# Mutating a minibinder against a Streptosporangiales NUDIX protein

The target, a NUDIX domain-containing protein from Streptosporangiales: MPVAVIERRPGSSNVGFVNVTPIWRPTARILVADPRQRVLLFSARESDGERWWFTPGGGVHPGETVRAAAVRELFEETGFAATETALGPVVATSMSRWRAAEEGKLFLGVHSFFFLRVPGTAIDTDGQQDLERSMITGHRWWTVRELRTATERVAPSGLAGLVERLLRGDIPASPVRLARRR

The starting 92-residue minibinder: MSFDDFFFFFEDEDEEDFTPLEKKLYKILTNDLKAEDITWDDIFDLFAKALDPEELRSRIKDLEKRKDTDDNPEELQRRINRLKEILKEKEK

Modelled complex:
């Protein structure tokens, strides 16, 4: 009988990922800043009851560019209209994996982030699809300080430092890779 | 935003949790390539061509199993067909 303590590591779910090829899911995300130097996040509740905050955005459609998807998702979720040019360059990327509730649906997400300043805080959620309306529990405009001290889960990791840089007008020459340890 | 998108923020983002292939695919997307200005179809091809034949066969098999439950089975079949084309070219 082994005497070693068997401990489940928090946040680790790698066992299932090694055995299943993930579905690739590129997404377009938008860091939307208001005139008061805050960024917009939506919240949703996972099936286990945890609440999560995340940027506007979503999956890229077939035949669509990531930039076109960003414009489309921004309008659908917030009502903000932007041109592809107004989004500027991709400022950050991240990668995440997730498993749907049913076995065998493993996704690998590669996320591209744009940065956009908007003139106000009024959003229009009428363009959200019915599923989004049932899953999204709210929205909030977050300061850098709030992002840095958040006790709730915020995706992606590393958002506070990136947003602080962008709000100063410091646009990266190449996209920043967002990772938990950076 | 689709149903599948609501689950992606529940998983790990640590580089140590990703396989060597996943890190390779991430580098392809984030290399000097301006991925925001090419289509998802072009990105898919870049990722698929980075797989060896055994990885392609495994991916095709996995995707075939998912057709009956996928929300967009026509798109899934199109992806499967493209992987089979790439596999055939690699085995010439």
């Amino acid at each position: 009988m082994p005497v070693a303590v068997i401990e489940r590591r928090p946040g680790s779910s790698n066992v299932g990922f090694v055995n299943v090829t993930p579905i690739w899911r590129p997404t377009a995300r938008i860091l939307v800043a208001d005139p008061r130097q805050r960024v917009l996040l939506f919240s949703a509740r996972e099936s286990d009851g945890e609440r999560w905050w995340f940027t506007p955005g979503g999956g890229v459609h077939p035949g669509e560019t990531v930039r076109a998807a960003a414009v489309r998702e921004l309008f659908e979720e917030t009502g903000f209209a932007a041109t592809e040019t107004a989004l500027g360059p991709v400022v950050a990327t991240s990668m995440s994996r997730w498993r749907a509730a049913e076995e065998g649906k493993l996704f690998l997400g590669v996320h591209s982030f744009f940065f956009l300043r908007v003139p106000g805080t009024a959003i229009d959620t009428d363009g959200q699809q019915d599923l989004e309306r049932s899953m999204i529990t709210g929205h909030r405009w977050w300061t850098v300080r709030e992002l840095r001290t958040a006790t709730e889960r915020v995706a992606p990791s590393g958002l506070a430092g990136l947003v602080e840089r962008l709000l100063r007008g410091d646009i990266p020459a190449s996209p920043v890779r967002l990772a938990r340890r950076r | 935003m689709s149903f599948d998108d609501f689950f992606f923020f529940f998983e790990d983002e640590d580089e140590e949790d990703f396989t060597p292939l996943e890190k390779k695919l991430y580098k392809i997307l984030t290399n000097d390539l301006k991925a925001e200005d090419i289509t998802w179809d072009d990105i898919f091809d870049l990722f698929a061509k980075a797989l060896d034949p055994e990885e392609l066969r495994s991916r095709i098999k996995d995707l075939e199993k998912r057709k009956d439950t996928d929300d967009n089975p026509e798109e899934l079949q199109r992806r499967i067909n493209r992987l089979k084309e790439i596999l055939k070219e690699k085995e010439k």

The site spans target strands carrying W24, T93 to R99 and V110, along with the loop from V60 to T65. It offers hydrophobic side chains, several arginines and backbone groups available for hydrogen bonding. The binder meets it with a phenylalanine-rich N-terminal stretch followed by helices. All structures here are computed, and the binding outcomes are judged from those models rather than measured.

## F18->H

Binder loop residue F18 rests against target M95, S96, R97 and L108. What happens with histidine there?

Prediction: The variant is a far poorer predicted binder, and the starting design remains the current lead. No reliable complex emerges, which suggests that this patch needs a larger, less polar ring.

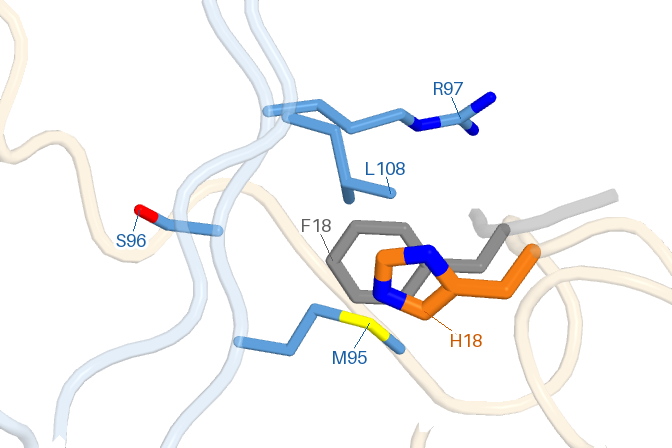
F18->H, with the old side chain gray, the new one orange, and target M95, S96, R97 and L108 blue. These views use one predicted model apiece and draw its polar contacts as dashes; the description keeps to bonds found in a majority of the models.

## R66->E/E75->L

R66, in the binder's third helix, hydrogen-bonds to the backbone of target T21 and G104; E75, in its fourth, grazes target P62. What follows from reversing one charge and removing the other?

Prediction: The predicted effect is strongly negative, and the pair is dropped. The binder cannot be placed with confidence. Glutamate cannot donate arginine's hydrogen bonds, a plausible cause, though leucine may share the blame.

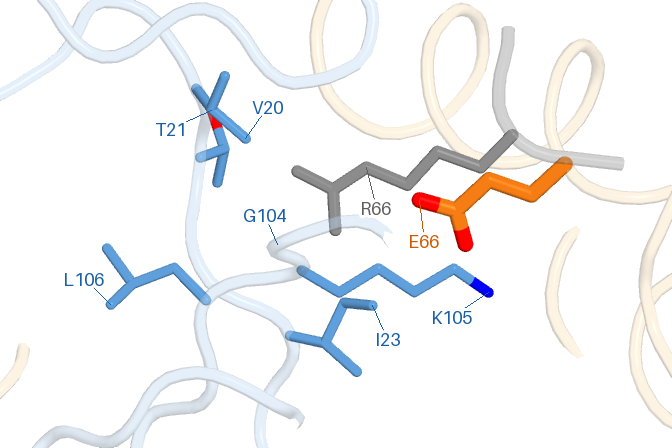
R66->E beside target T21, G104 and K105.

## L29->Y

In the binder's first helix, L29 touches target V110. How does tyrosine compare?

Prediction: This mutation is expected to enhance affinity greatly, and the variant becomes the current lead. Y29 keeps the contact and hydrogen-bonds to target S112, while binder L33 reaches target V90. An aromatic ring probably fills the space against the target strands better than leucine does.

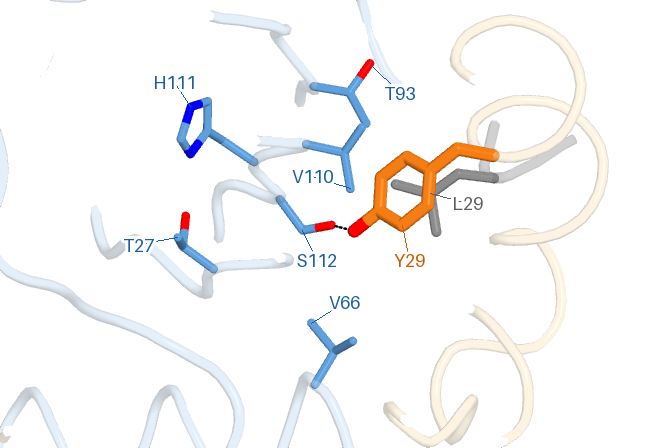
L29->Y with target T93, V110, H111 and S112.

## F6->L/E13->D/T30->H/W40->Y

In the binder's loops, F6 contacts target E132, M135 and I136, and E13 brushes target R180 to R182. In its helices, T30 meets target T93 and R177, while W40 lies on target W24, P26 and V60 to P62, pairing backbones with target E64. What comes of changing all four?

Prediction: The result is a better predicted binder, and all four mutations carry forward. D13 forms a salt bridge with target R180 and hydrogen-bonds to S157; H30 hydrogen-bonds to target T93 and the P175 backbone. L6 retains target M135, and Y40 keeps its predecessor's partners except W24. The added polar contacts may explain the gain, but no single mutation can be credited.

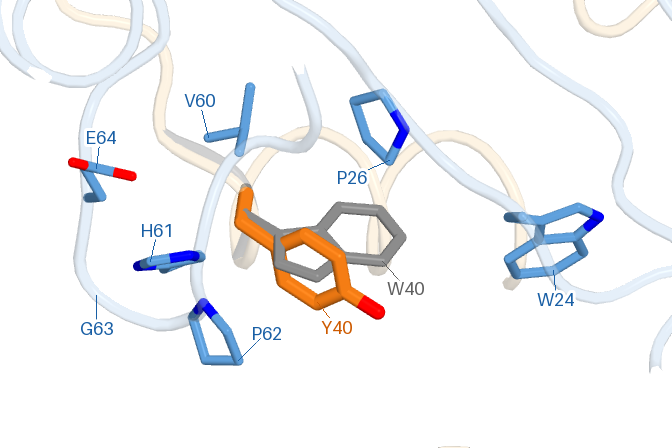
W40->Y among target W24, P26, H61, P62 and E64.

## F10->I/E11->L

On the binder's strand, F10 touches target V5, I6 and E46, while E11 hydrogen-bonds to target S96 and R153. How do two aliphatic side chains fare?

Prediction: Predicted binding is essentially unchanged, so the current lead stays. Neither new residue makes much contact, but binder F9 now leans on target W98. The segment may compensate by rearranging.

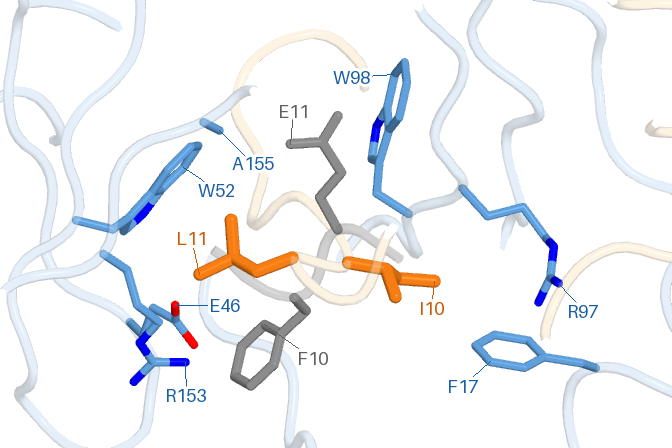
F10->I/E11->L near target E46, R97, W98 and R153.

## F9->K

Binder strand residue F9 only skims target E46, W52 and R153. What does a lysine do here?

Prediction: The predicted effect is neutral, and the mutation is left behind. K9 pairs its backbone with that of target R99, as does binder F8, while binder E11 loses its hydrogen bond to target S96. Gains and losses seem to cancel.

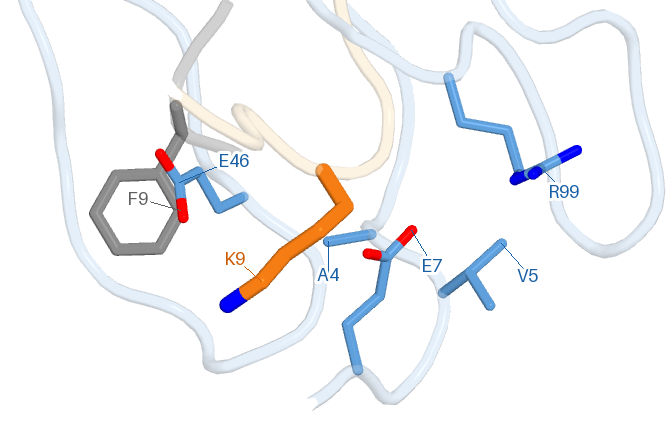
F9->K near target E46 and R99, with the old binder overlaid on the new pose.

## F10->S/D13->L/H30->D/R66->G

Binder F10 contacts target V5, I6 and E46, and binder D13 holds target S157 and R180. In the binder's helices, H30 meets target T93, P175 and R177, and R66 bonds to target T21. Where does replacing them lead?

Prediction: Together they are predicted to impair binding severely, and none is kept. S10 and L13 find partners along target M95 to W98, and D30 forms a salt bridge with target R177, but G66 has no stable contact. The hydrogen bonds surrendered may outweigh those gained, though individual effects cannot be separated.

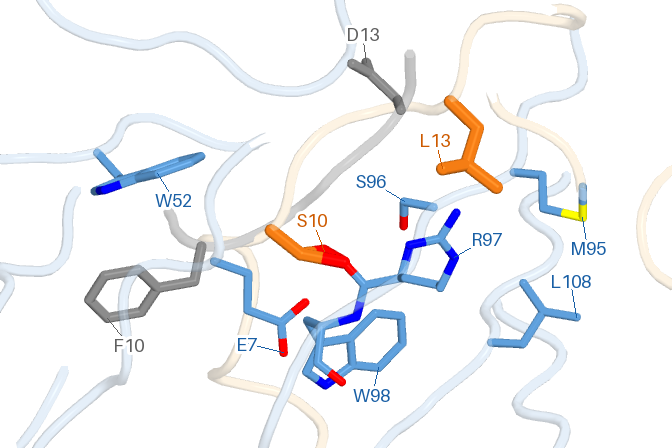
F10->S/D13->L along target M95, S96, R97 and W98.

## D4->E/F9->K

Binder loop residue D4 touches target F107 and bonds through its backbone to target W98; binder F9 makes only glancing contact. Does a longer acid alongside the lysine matter?

Prediction: Expected affinity holds level, and the current lead stands. E4 adds salt bridges to target R25 and K105, and K9 again pairs with target R99. Exposed salt bridges often yield little because water competes for the charges, which may apply here.

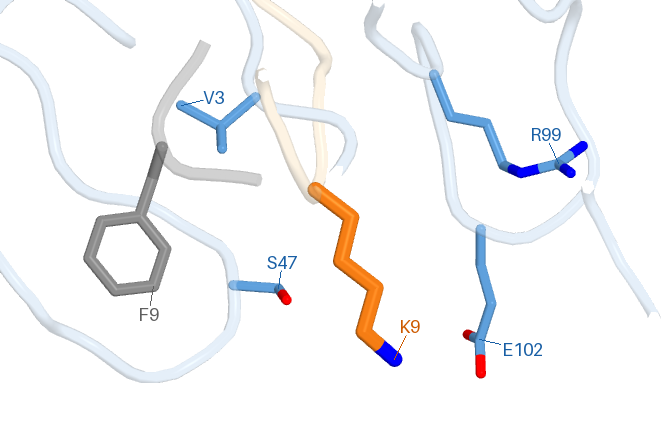
F9->K near target S47, R99 and E102, with the old binder superimposed on the new pose.

## E11->Y/D12->T

Binder E11 hydrogen-bonds to target S96 and R153. Its strand neighbor D12 holds target R97 by backbone pairing and a salt bridge. What if both lose their charge?

Prediction: The pair is predicted to improve binding and joins the current lead. Y11 lies against target S96, W98, R153 and A155, T12 preserves the backbone pairing, and binder F9 pairs with target R99. Aromatic packing and threonine's preference for strands could both contribute.

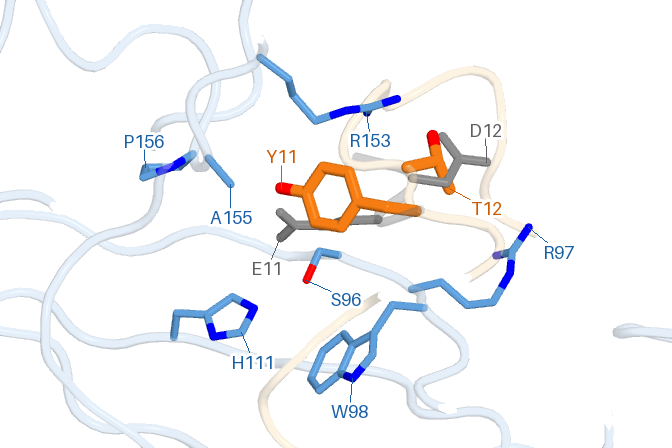
E11->Y/D12->T with target S96, R97, W98, R153 and A155.

## F10->D

Binder F10 now touches only target F17. How does an acid behave in its place?

Prediction: No appreciable change in affinity is expected, and F10 stays. D10 forms a salt bridge with target R99, apparently trading one modest contact for another.

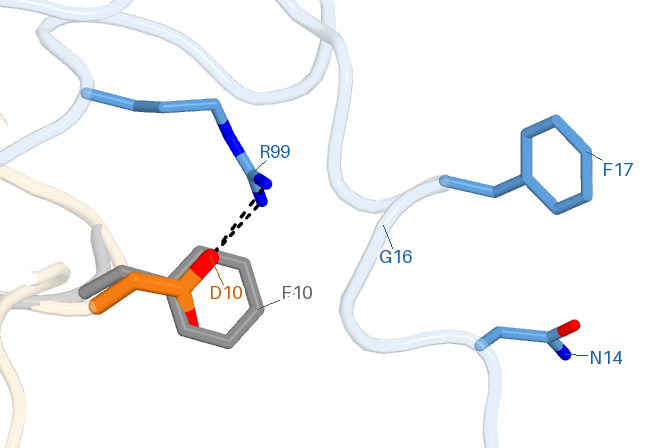
F10->D near target F17 and R99.

## Y29->F

Binder Y29 sits on target V110 and hydrogen-bonds to target S112. What is its hydroxyl worth?

Prediction: The variant is a comparable predicted binder and is not adopted. F29 nestles against target T93, V110 and H111 without that hydrogen bond. The ring therefore seems to account for the earlier gain over leucine.

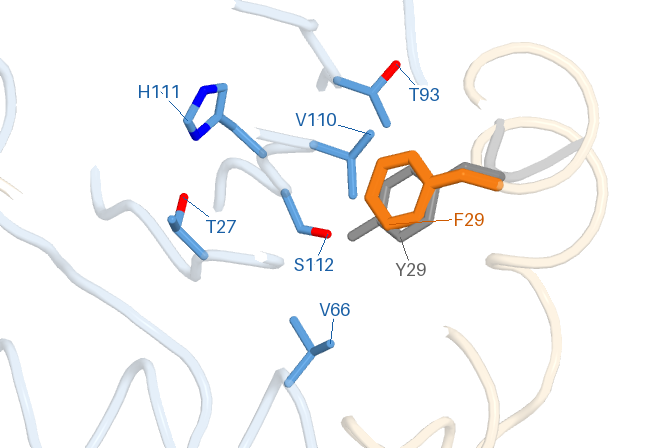
Y29->F beside target T93, V110, H111 and S112.

## F9->Q/F18->D/E22->N/F44->L

Binder F9 contacts target S47, R99, A101 and E102. Binder F18 and first-helix E22 share target R97 and L108, and second-helix F44 touches target W24. What results from three polar replacements and a leucine?

Prediction: This set is expected to reduce affinity sharply and is discarded. The pose shifts, Q9 loses its backbone pairing, and N22 lacks the salt bridge to target R97. D18 bridges to that arginine but leaves target L108, while L44 still touches target W24. Lost aromatic packing is a likely contributor, consistent with F18->H.

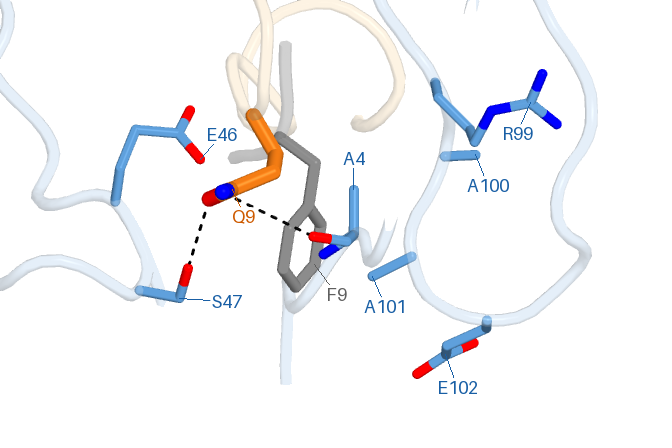
F9->Q near target S47, R99, A101 and E102.

## D14->N

Binder loop residue D14 has no lasting partner on the target. Does its charge count?

Prediction: Modelled binding hardly moves, leaving the current lead in place. N14 merely brushes target R180, so this position probably contributes little.

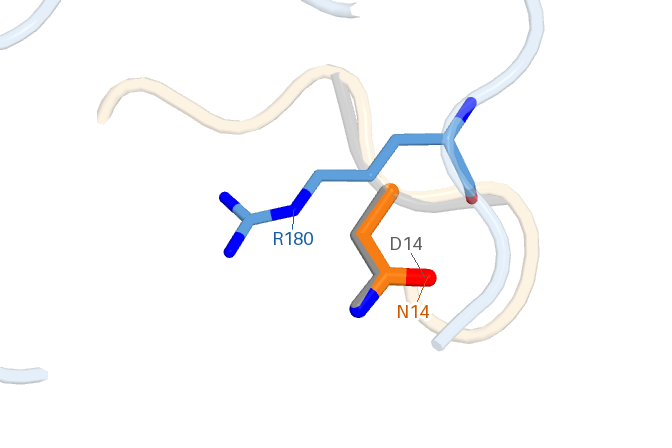
D14->N beside target R180.

## F8->Q

F8, in the binder's N-terminal loop, lies against target R45 and M135. What does glutamine make of this spot?

Prediction: The predicted effect is negligible, and F8 is retained. Q8 contacts target W52 and W98, while binder F3 takes up target M135. The loop appears able to swap partners at little cost.

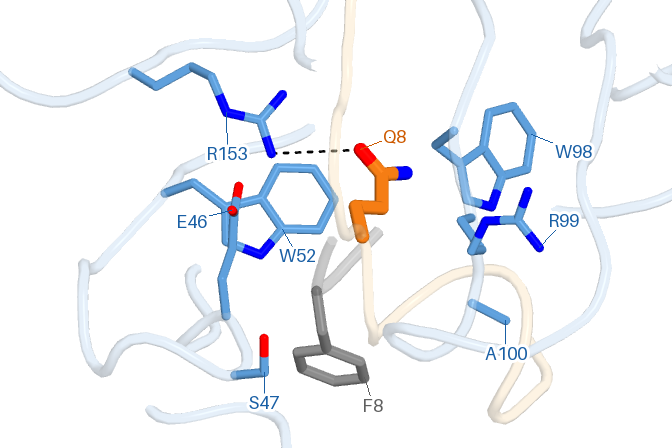
F8->Q with target W52, W98 and R99.

## F8->Y/H30->E/Y40->H/F47->L

Binder F8 meets target R45 and M135, and binder H30 meets target T93, P175 and R177. In the second binder helix, Y40 covers target P26 and V60 to P62, and F47 touches target W24 and V110. How does this combination fare?

Prediction: It is a poorer predicted binder and goes no further. Y8 and H40 gain hydrogen bonds to the backbones of target S47 and V60, respectively. E30 forms a salt bridge with target R177 but loses its other partners, and L47 no longer reaches target V110. Thinner packing at these last two positions may be responsible.

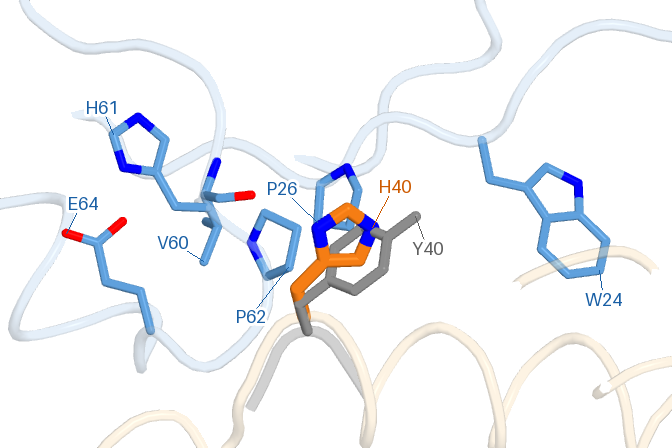
Y40->H among target P26, V60, H61, P62 and E64.

## D14->N/Y29->F

Binder D14 lacks a steady contact, while binder Y29 engages target V110 and S112. What happens when these two mutations come together?

Prediction: Predicted affinity is about the same, and the current lead is kept. N14 touches target R182, and F29 again rests on target T93, V110 and H111. This supports the idea that either aromatic ring serves at position 29.

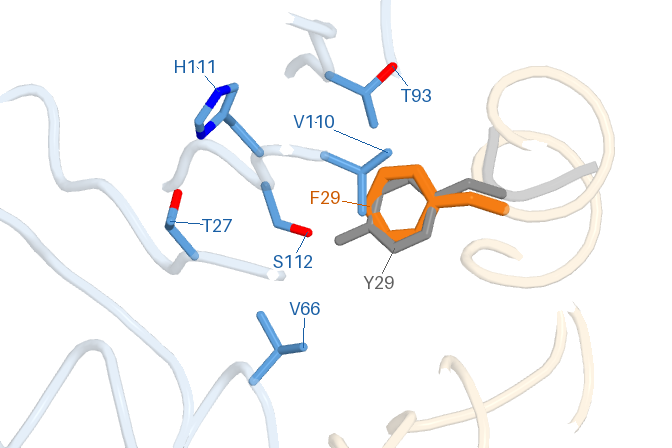
Y29->F against target T93, V110 and H111.

## F3->P/E36->P

In the binder's loops, F3 contacts target A100 and A101, and E36 forms a salt bridge with target R67. What do two prolines do?

Prediction: The pair is expected to leave binding much as it is and is not carried forward. P3 lies on target L131 and M135, while P36 scarcely reaches target R67. That salt bridge seems dispensable.

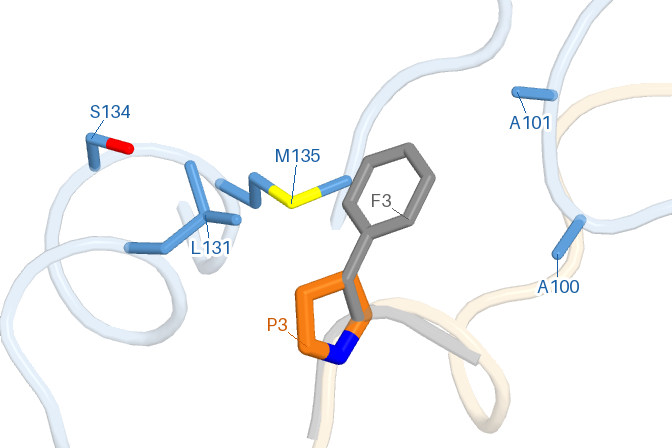
F3->P with target A100, A101, L131 and M135.

## F9->L/T12->I/F18->Y/L25->F

Binder F9 and T12 pair backbones with target R99 and R97, respectively. Binder F18 covers target M95 to R97 and L108, and first-helix L25 touches target W24. How do these largely hydrophobic exchanges play out?

Prediction: The predicted effect is negative, so the current lead is unchanged. L9 moves to target F54, I12 makes only faint contact, and both backbone pairings vanish. Y18 hydrogen-bonds to the target M95 backbone but leaves L108, while F25 stays on target W24. Displacement of the binder strand is a plausible cause, though no mutation is tested alone.

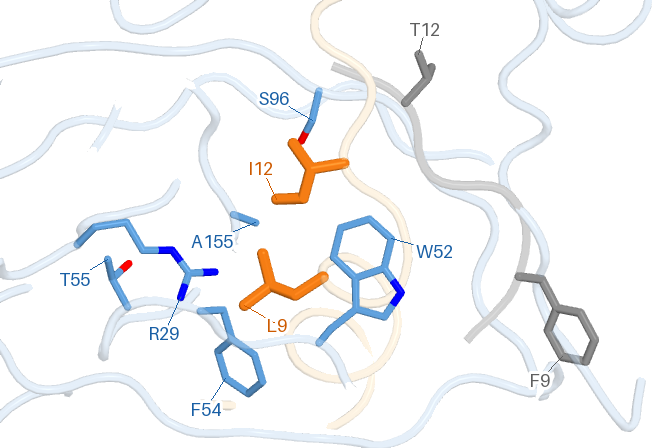
F9->L/T12->I near target W52, F54 and S96, with the old binder overlaid on the new pose.

## The final design

The best design overall carries F6->L/E11->Y/D12->T/E13->D/L29->Y/T30->H/W40->Y. It is a far better predicted binder than the start, with a confidently modelled interface.

Its sequence: MSFDDLFFFFYTDDEEDFTPLEKKLYKIYHNDLKAEDITYDDIFDLFAKALDPEELRSRIKDLEKRKDTDDNPEELQRRINRLKEILKEKEK

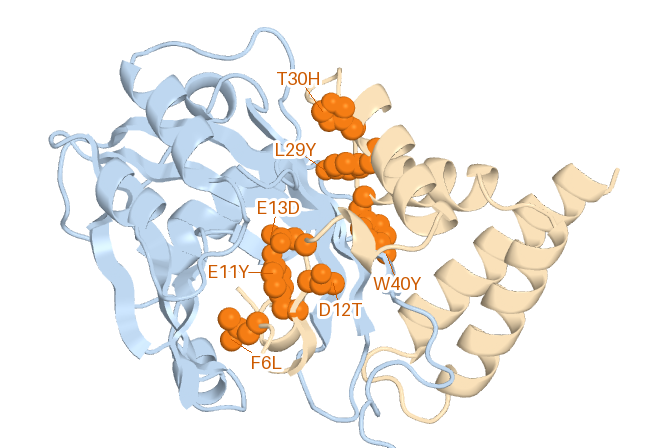
The final complex, with the target pale blue, the binder pale orange and side chains that differ from the start as orange spheres.

## What this target wants from a binder

The predictions most clearly favor an aromatic ring, tyrosine or phenylalanine, at binder position 29 against target V110, and phenylalanine at binder position 18 against target M95 to R97 and L108. Single mutations support both. They also favor a binder strand paired with the backbone of target R97 and R99, with binder Y11 and T12 together preferred over two acids.

Grouped mutations give less certain support to binder D13 near target S157, binder H30 near target T93 and P175, and binder Y40 on the target loop around H61. Hydrophobic binder residues 25, 44 and 47 surround target W24, and both variants that remove binder R66 from target T21 are much poorer predicted binders, although each carries other mutations.

Binder positions 3, 8, 10, 14 and 36 appear more tolerant. The predictions argue against putting histidine or an acid at position 18, disrupting the strand pairing, or counting on an extra salt bridge to improve a design.